Nanobody design against a Burkholderiaceae alpha/beta hydrolase

The target is a tannase/feruloyl esterase family alpha/beta hydrolase from Burkholderiaceae, possibly a single domain: LVSLSKTIGAMNPDLSRFIARGGKLITMQGLADEVISPNQTIAYYDRLVARYGQERVDDFMRLYMAPGFQHGNGVFIPSVDLLGALDRWVSHDVSPETLLATDIVPATNGRTRPLCRYPAFPRYVGKGNVNRASSFVCAMS

The starting nanobody, numbered sequentially along its chain: QVQLVESGGGLVQAEGSLRLSCLVSGDRFESAELGWYRQAPGKQREFVARIRLSVSIKYADSVRGRFTISKDNSKKTLYLQMGSLQPEDTAVYYCRLNFFEVYWGQGTQVTVSS

Predicted complex (target, then binder):
Amino acid sequence: LVSLSKTIGAMNPDLSRFIARGGKLITMQGLADEVISPNQTIAYYDRLVARYGQERVDDFMRLYMAPGFQHGNGVFIPSVDLLGALDRWVSHDVSPETLLATDIVPATNGRTRPLCRYPAFPRYVGKGNVNRASSFVCAMS
Amino acid sequence: QVQLVESGGGLVQAEGSLRLSCLVSGDRFESAELGWYRQAPGKQREFVARIRLSVSIKYADSVRGRFTISKDNSKKTLYLQMGSLQPEDTAVYYCRLNFFEVYWGQGTQVTVSS
Repeated sequence: LVSLSKTIGAMNPDLSRFIARGGKLITMQGLADEVISPNQTIAYYDRLVARYGQERVDDFMRLYMAPGFQHGNGVFIPSVDLLGALDRWVSHDVSPETLLATDIVPATNGRTRPLCRYPAFPRYVGKGNVNRASSFVCAMS
Repeated sequence: QVQLVESGGGLVQAEGSLRLSCLVSGDRFESAELGWYRQAPGKQREFVARIRLSVSIKYADSVRGRFTISKDNSKKTLYLQMGSLQPEDTAVYYCRLNFFEVYWGQGTQVTVSS
């Protein structure tokens, strides 16, 4: 675990071999994660964009910033079908744009949010049930 | 539920121009990844262009510099302006929307004669 944290923070942005093999990467980063800073994840993503350009990064990597993840109090704990999304991308060329996050905290009774591709974030449209992903869009501002 | 309706296809001479439109129902238009794909007879469907959040645009190499993708959020319409058309651009062109899942239109035929 400590090794993984150090590796992520210092990860080499040279993914050329991974890309040449057709690799796909989906990354989900918690905004309240105390082990891996969201800023470190964003910085790594920015280094990839600087190296390959946004268009090319969009072809092999999607970054998602999850709502707060914290010890036992009022937090959203996302359950997301990342393996299904990755399988569809690799096997059928269906890249993930927006994923569905379901809160597994029992008191929220399965509330949902869209998990938006960074740098977009979920924005309530002003109508509909705030506990359902259908009431949100992904927006830049 | 999302529905996509393409229009604007037809017959055009080589070096001509055509503009395709795709009218999209629902509230997902602005935040979705939108794109155009095409399928020539006997070939697999291939990527043409995509646009995301009005700022992230990609083109297939075969159309770069000749085609322009754009969208109008108020009309919920995706466009493909096709210029300098060649016979190899002949295909059925499909509109695609991706948000939680992918939706396709029924396609519009583009035929480029020499």

All structures and substitution effects here are computed predictions, not measurements.

1. The first step changes binder glutamate 33 to histidine in CDR1, where the glutamate rests against the like-charged target Glu97. The variant comes out far behind in the prediction and has no reliable docked position. Removing an apparent repulsion is not enough, and the contacts do not explain why.

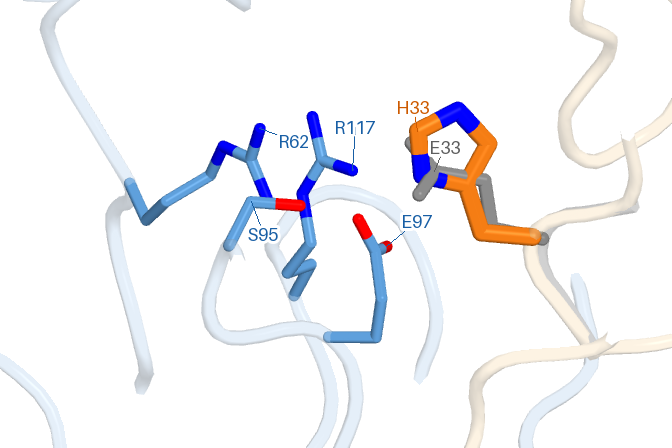
Glutamate 33 to histidine near target Glu97 and Arg117, with the old side chain gray, the new one orange and target residues blue. These views use one predicted model apiece and draw its polar contacts as dashes; a bond that most other predictions lack is treated as absent in the text.

2. In CDR3, asparagine 98, which hydrogen-bonds to the backbone of target Ser95, goes to serine. This falls far behind, and the complex becomes uncertain. Serine may be too short to make that bond.

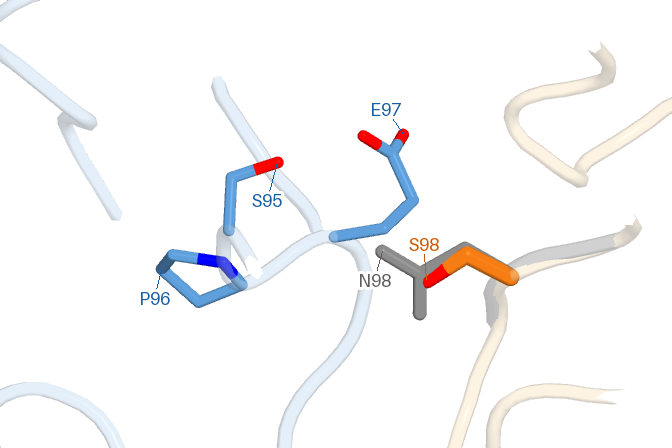
Asparagine 98 to serine, with target Ser95, Pro96 and Glu97.

3. Tyrosine 59 to histidine replaces a CDR2 residue that only grazes target Glu55. The prediction is level with the parent sequence, which is retained. His59 makes no consistent contact, suggesting a peripheral position.

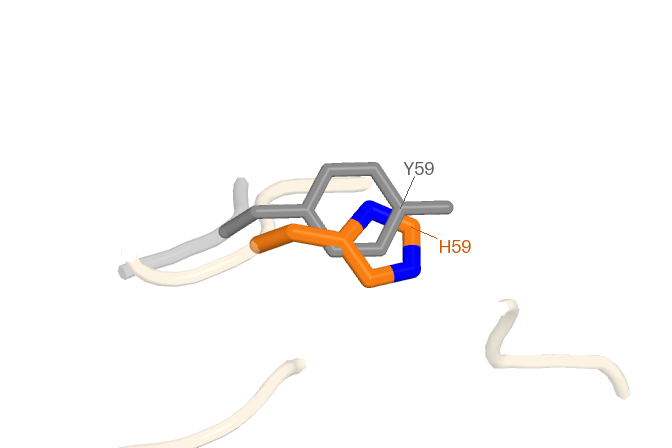
Tyrosine 59 to histidine, with no target residue near enough to show.

4. Arginine 52 to glutamine alters a CDR2 residue that forms a salt bridge with target Glu97 and lies against target Arg117, hydrogen-bonding to its backbone despite their shared charge. The design drops far behind, with no dependable binding arrangement predicted. Glutamine probably lacks the reach and bulk to replace those contacts.

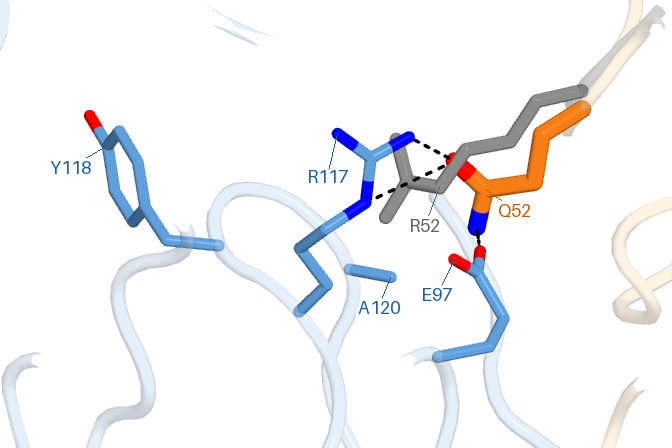
Arginine 52 to glutamine, with target Glu97, Arg117 and Ala120.

5. This step pairs arginine 52 to tryptophan with phenylalanine 100 to tyrosine. Besides the Arg52 contacts just described, it affects CDR3, where Phe100 sits against target Thr98, Leu99, Leu100 and Pro114. The pair comes out ahead and becomes the parent sequence. Trp52 covers target Arg117, Pro119 and Ala120, Tyr100 keeps the old contacts except Pro114, and binder Val55 gains packing. A broad ring may suit the proline and alanine surface better than a charge does, but neither substitution can be credited alone.

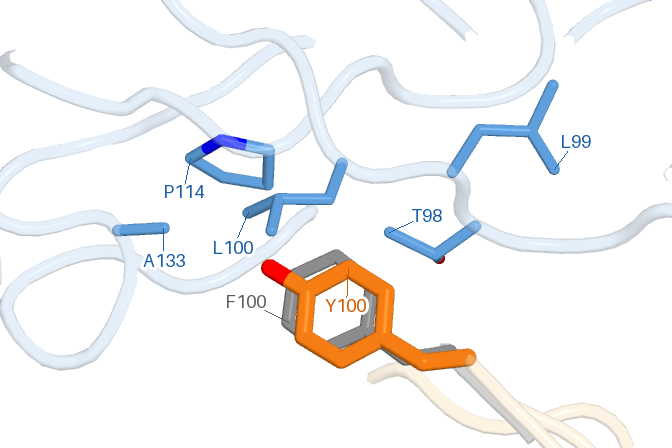
Phenylalanine 100 to tyrosine, with target Thr98, Leu99, Leu100 and Pro114.

6. Next is tryptophan 52 to methionine, at the contact with target Arg117, Pro119 and Ala120. The prediction puts it far behind and cannot place the binder with confidence. Hydrophobicity alone seems insufficient, perhaps because methionine lacks the large, flat end that tryptophan and arginine share.

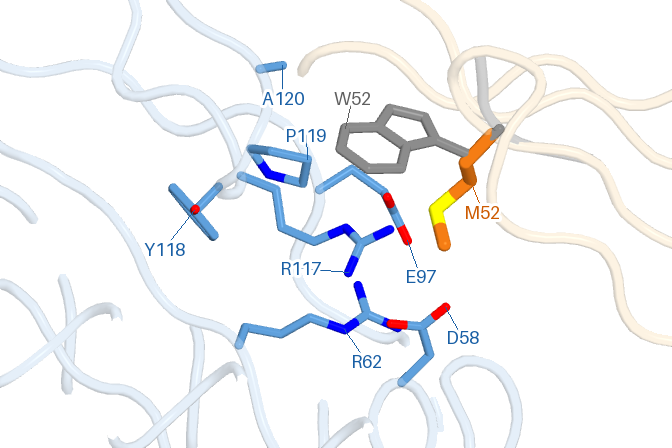
Tryptophan 52 to methionine, with target Arg117, Pro119 and Ala120.

7. Leucine 53, a CDR2 residue touching target Met140, changes to phenylalanine. It moves ahead and is carried forward. Phe53 keeps Met140 and adds target Ala120 and Ala139, while binder Ser56 gains a hydrogen bond to target Arg117. Fuller coverage of this nonpolar patch likely outweighs the contacts that binder Ser31 and Val55 give up.

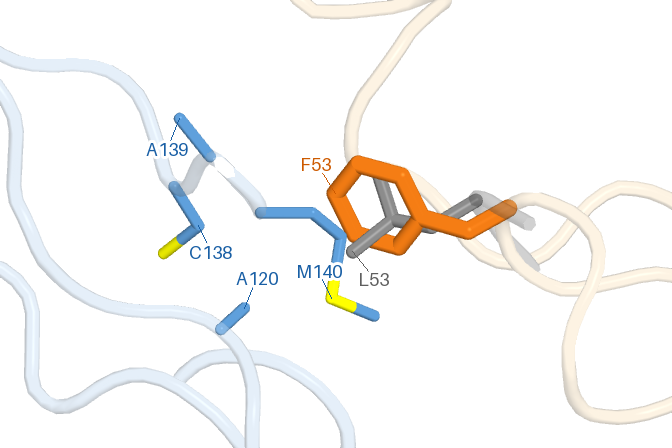
Leucine 53 to phenylalanine, with target Ala120, Ala139 and Met140.

8. Serine 31 to threonine in CDR1 accompanies arginine 96 to methionine in CDR3. Ser31 lies against target Cys138, and Arg96 brushes target Asp93. Together they finish far behind. Thr31 only skims target Val137 and Cys138, Met96 has no lasting contact, and binder Phe99 loses its backbone hydrogen bond with target Thr98. Either substitution could be disturbing the loops, despite new contacts from binder Glu33 and Trp52.

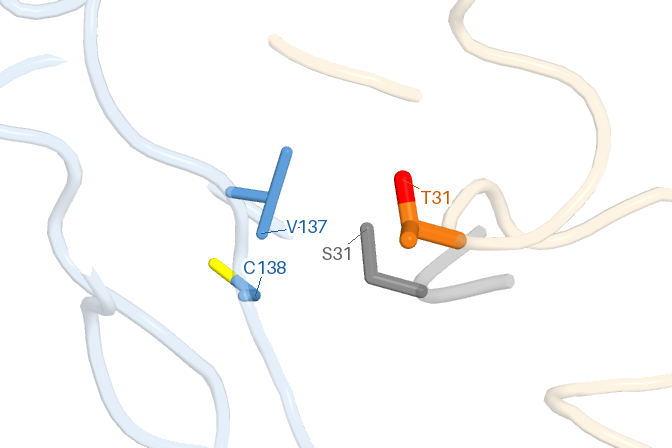
Serine 31 to threonine, with target Val137 and Cys138.

9. Serine 31, beside target Cys138, now goes to asparagine, and tyrosine 100, on target Thr98 to Leu100, goes to leucine. The result trails the parent sequence by a wide margin. Both new residues touch more of the target, with Asn31 adding Val137 and binder Leu100 adding Pro114 and Ala133. However, binder Asn98 loses its bond to target Ser95 and Phe53 leaves target Ala120, so the local gains may come with a less favorable seating.

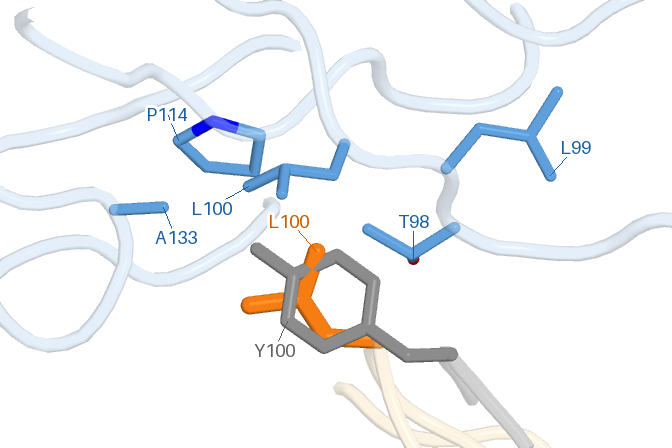
Tyrosine 100 to leucine, with target Thr98, Leu100, Pro114 and Ala133.

10. Lysine 58 to threonine is combined with tyrosine 100 to phenylalanine. Lys58, in CDR2, touches target Glu55 and forms a salt bridge with Asp59, while Tyr100 covers target Thr98 to Leu100. This comes out behind. Phe100 adds target Pro114 and Ala133, but Thr58 keeps only Glu55, and binder Arg50 also loses its bridge to Asp59. Leaving that acid unpaired is a plausible cost, though the missing tyrosine hydroxyl may matter too.

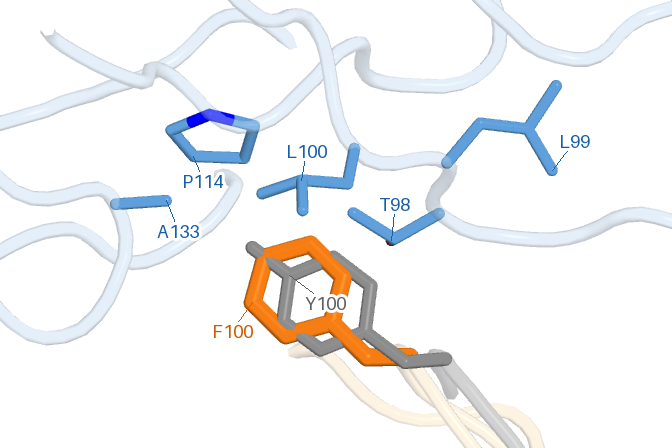
Tyrosine 100 to phenylalanine, with target Thr98, Leu100, Pro114 and Ala133.

11. The substitutions are tryptophan 52 to tyrosine and tyrosine 100 to valine. Trp52 now spans target Arg117, Pro119, Ala120 and Met140, and Tyr100 lies along target Thr98 to Leu100. The prediction places the pair far behind. Tyr52 touches only Arg117, bonding to its backbone, and Val100 reaches just target Leu100 and Pro114. Both side chains may be too small, and the bonds from binder Arg50 and Asn98 also disappear.

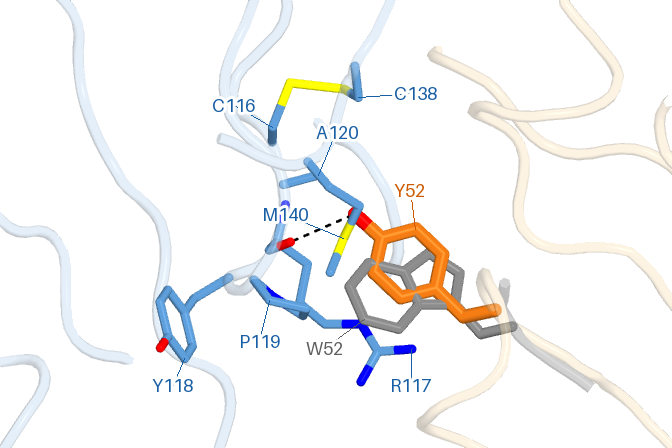
Tryptophan 52 to tyrosine, with target Arg117, Pro119, Ala120 and Met140.

12. Isoleucine 57 to threonine changes a CDR2 residue in marginal contact with target Glu55. The outcome is essentially unchanged, and isoleucine stays. Thr57 is equally marginal, and binder Ser56 loses its bond to target Arg117 at no evident cost.

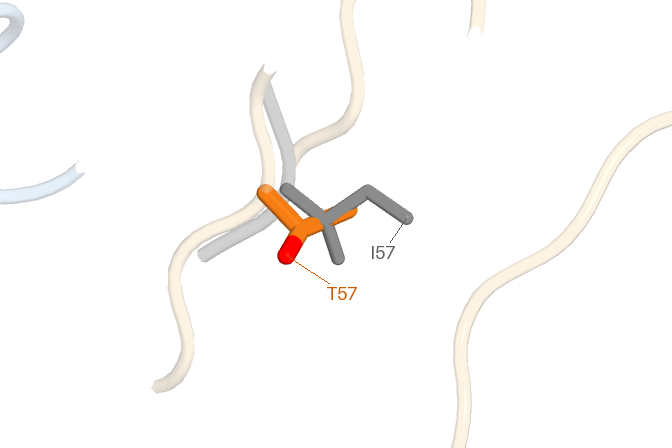
Isoleucine 57 to threonine, with no target residue close enough to draw.

13. Arginine 50 to threonine, at a CDR2 salt bridge with target Asp59, comes with tyrosine 100 to histidine, on target Thr98 to Leu100. The variant lands far behind, without a trustworthy docking. The lost charge, a more polar ring against the leucines, or both could be responsible.

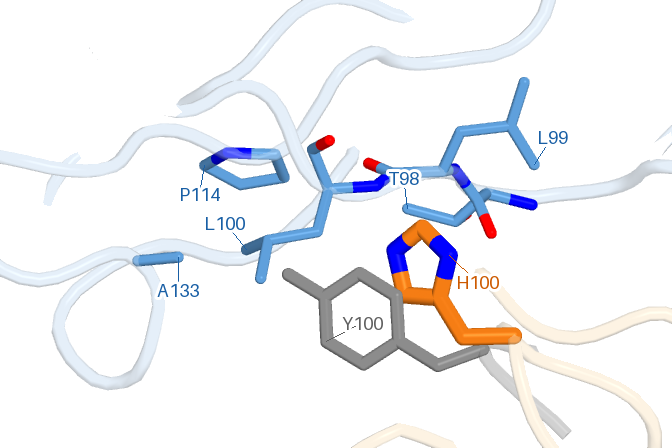
Tyrosine 100 to histidine, laid onto the parent's pose, with target Thr98, Leu99 and Leu100.

14. Phenylalanine 99 to serine affects a CDR3 residue that touches target Thr98 and Cys138 and makes a backbone-to-backbone hydrogen bond with Thr98. Serine comes out ahead and enters the parent sequence. Only the backbone bond remains, which suggests that it is the useful contact and that the ring may have crowded the loop.

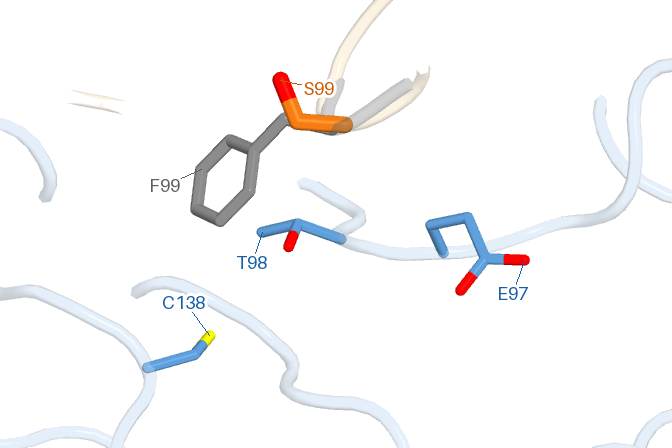
Phenylalanine 99 to serine, with target Glu97, Thr98 and Cys138.

15. Isoleucine 57 to threonine returns in the new parent sequence, where Ile57 still just grazes target Glu55. It runs even and is not kept. Thr57 makes the same faint contact, and the bond from binder Ser56 to target Arg117 again appears dispensable.

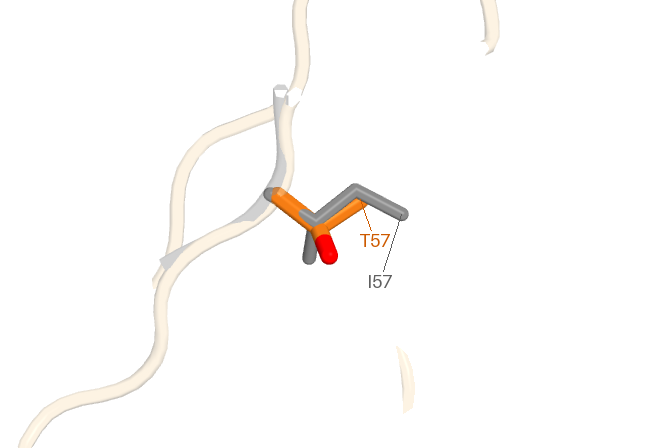
Isoleucine 57 to threonine, with no target residue within drawing range.

16. Lysine 58, on target Glu55 and Asp59, goes to threonine, while serine 99, backbone-bonded to target Thr98, goes to tryptophan. The combination falls far behind. Thr58 gives up Asp59, and Trp99 presses on target Thr98 and Cys138 without the backbone bond. This fits a preference for a small residue at 99, although the lost salt bridge may share the blame.

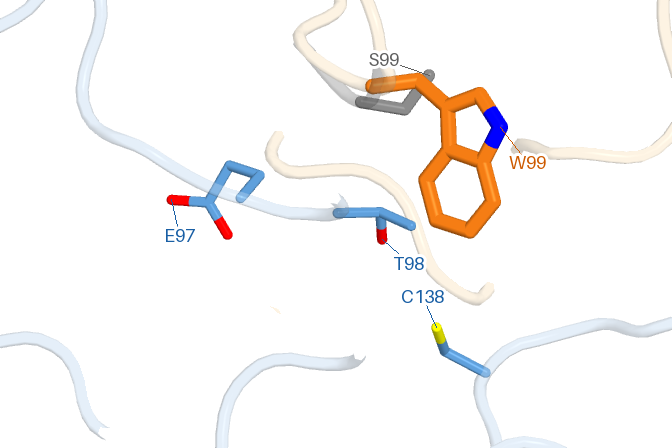
Serine 99 to tryptophan, with target Glu97, Thr98 and Cys138.

17. Glutamate 33 to arginine joins arginine 50 to histidine. Glu33 sits against target Glu97, and Arg50 pairs with target Asp59. The prediction is about level, so the parent sequence stands. Arg33 forms a salt bridge with Glu97 and a hydrogen bond with target Ser95, but approaches the like-charged target Arg62 and Arg117, while His50 makes no steady contact. The gains and losses may cancel.

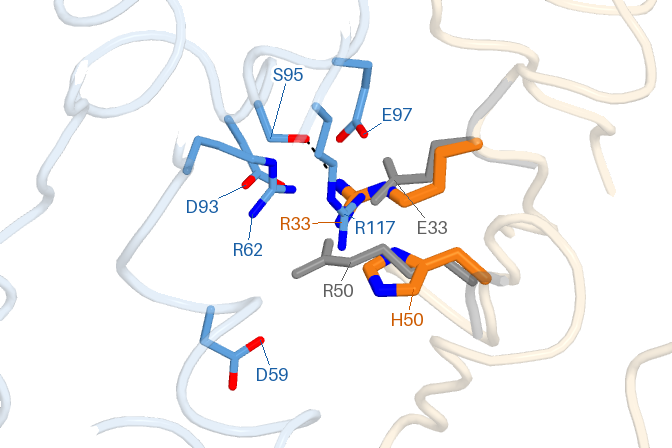
Glutamate 33 to arginine and arginine 50 to histidine, with target Asp59, Arg62, Ser95, Glu97 and Arg117.

The best design comes from step 14 and carries Trp52, Phe53, Ser99 and Tyr100. It comes out far ahead of the starting nanobody, with a confidently predicted interface: QVQLVESGGGLVQAEGSLRLSCLVSGDRFESAELGWYRQAPGKQREFVARIWFSVSIKYADSVRGRFTISKDNSKKTLYLQMGSLQPEDTAVYYCRLNSYEVYWGQGTQVTVSS

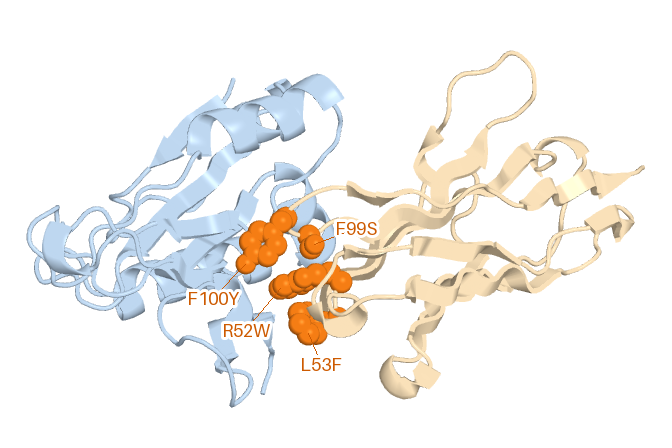
The final complex, with the target pale blue, the binder pale orange and side chains that differ from the start as orange spheres.

Against this target, the predictions favor large aromatic residues in CDR2: tryptophan at binder position 52 over target Arg117, Pro119 and Ala120, and phenylalanine at 53 against target Ala120, Ala139 and Met140. In CDR3 they favor asparagine at 98 to reach the target Ser95 backbone, and a small residue at 99 that preserves the backbone bond with target Thr98. Position 100 appears to suit an aromatic ring along target Thr98 to Leu100, though tyrosine is never compared with an alternative in isolation.

Binder Arg50, Lys58 and framework Arg64 supply positive charge to the acidic target Glu55 and Asp59, although Arg50 is replaceable by histidine when Arg33 accompanies it. Positions 57 and 59 tolerate the substitutions tried. The predictions argue against glutamine or methionine at 52, serine at 98 and histidine at 33. On evidence from paired substitutions only, they also discourage threonine at 58, larger residues at 31, and leucine, valine or histidine at 100.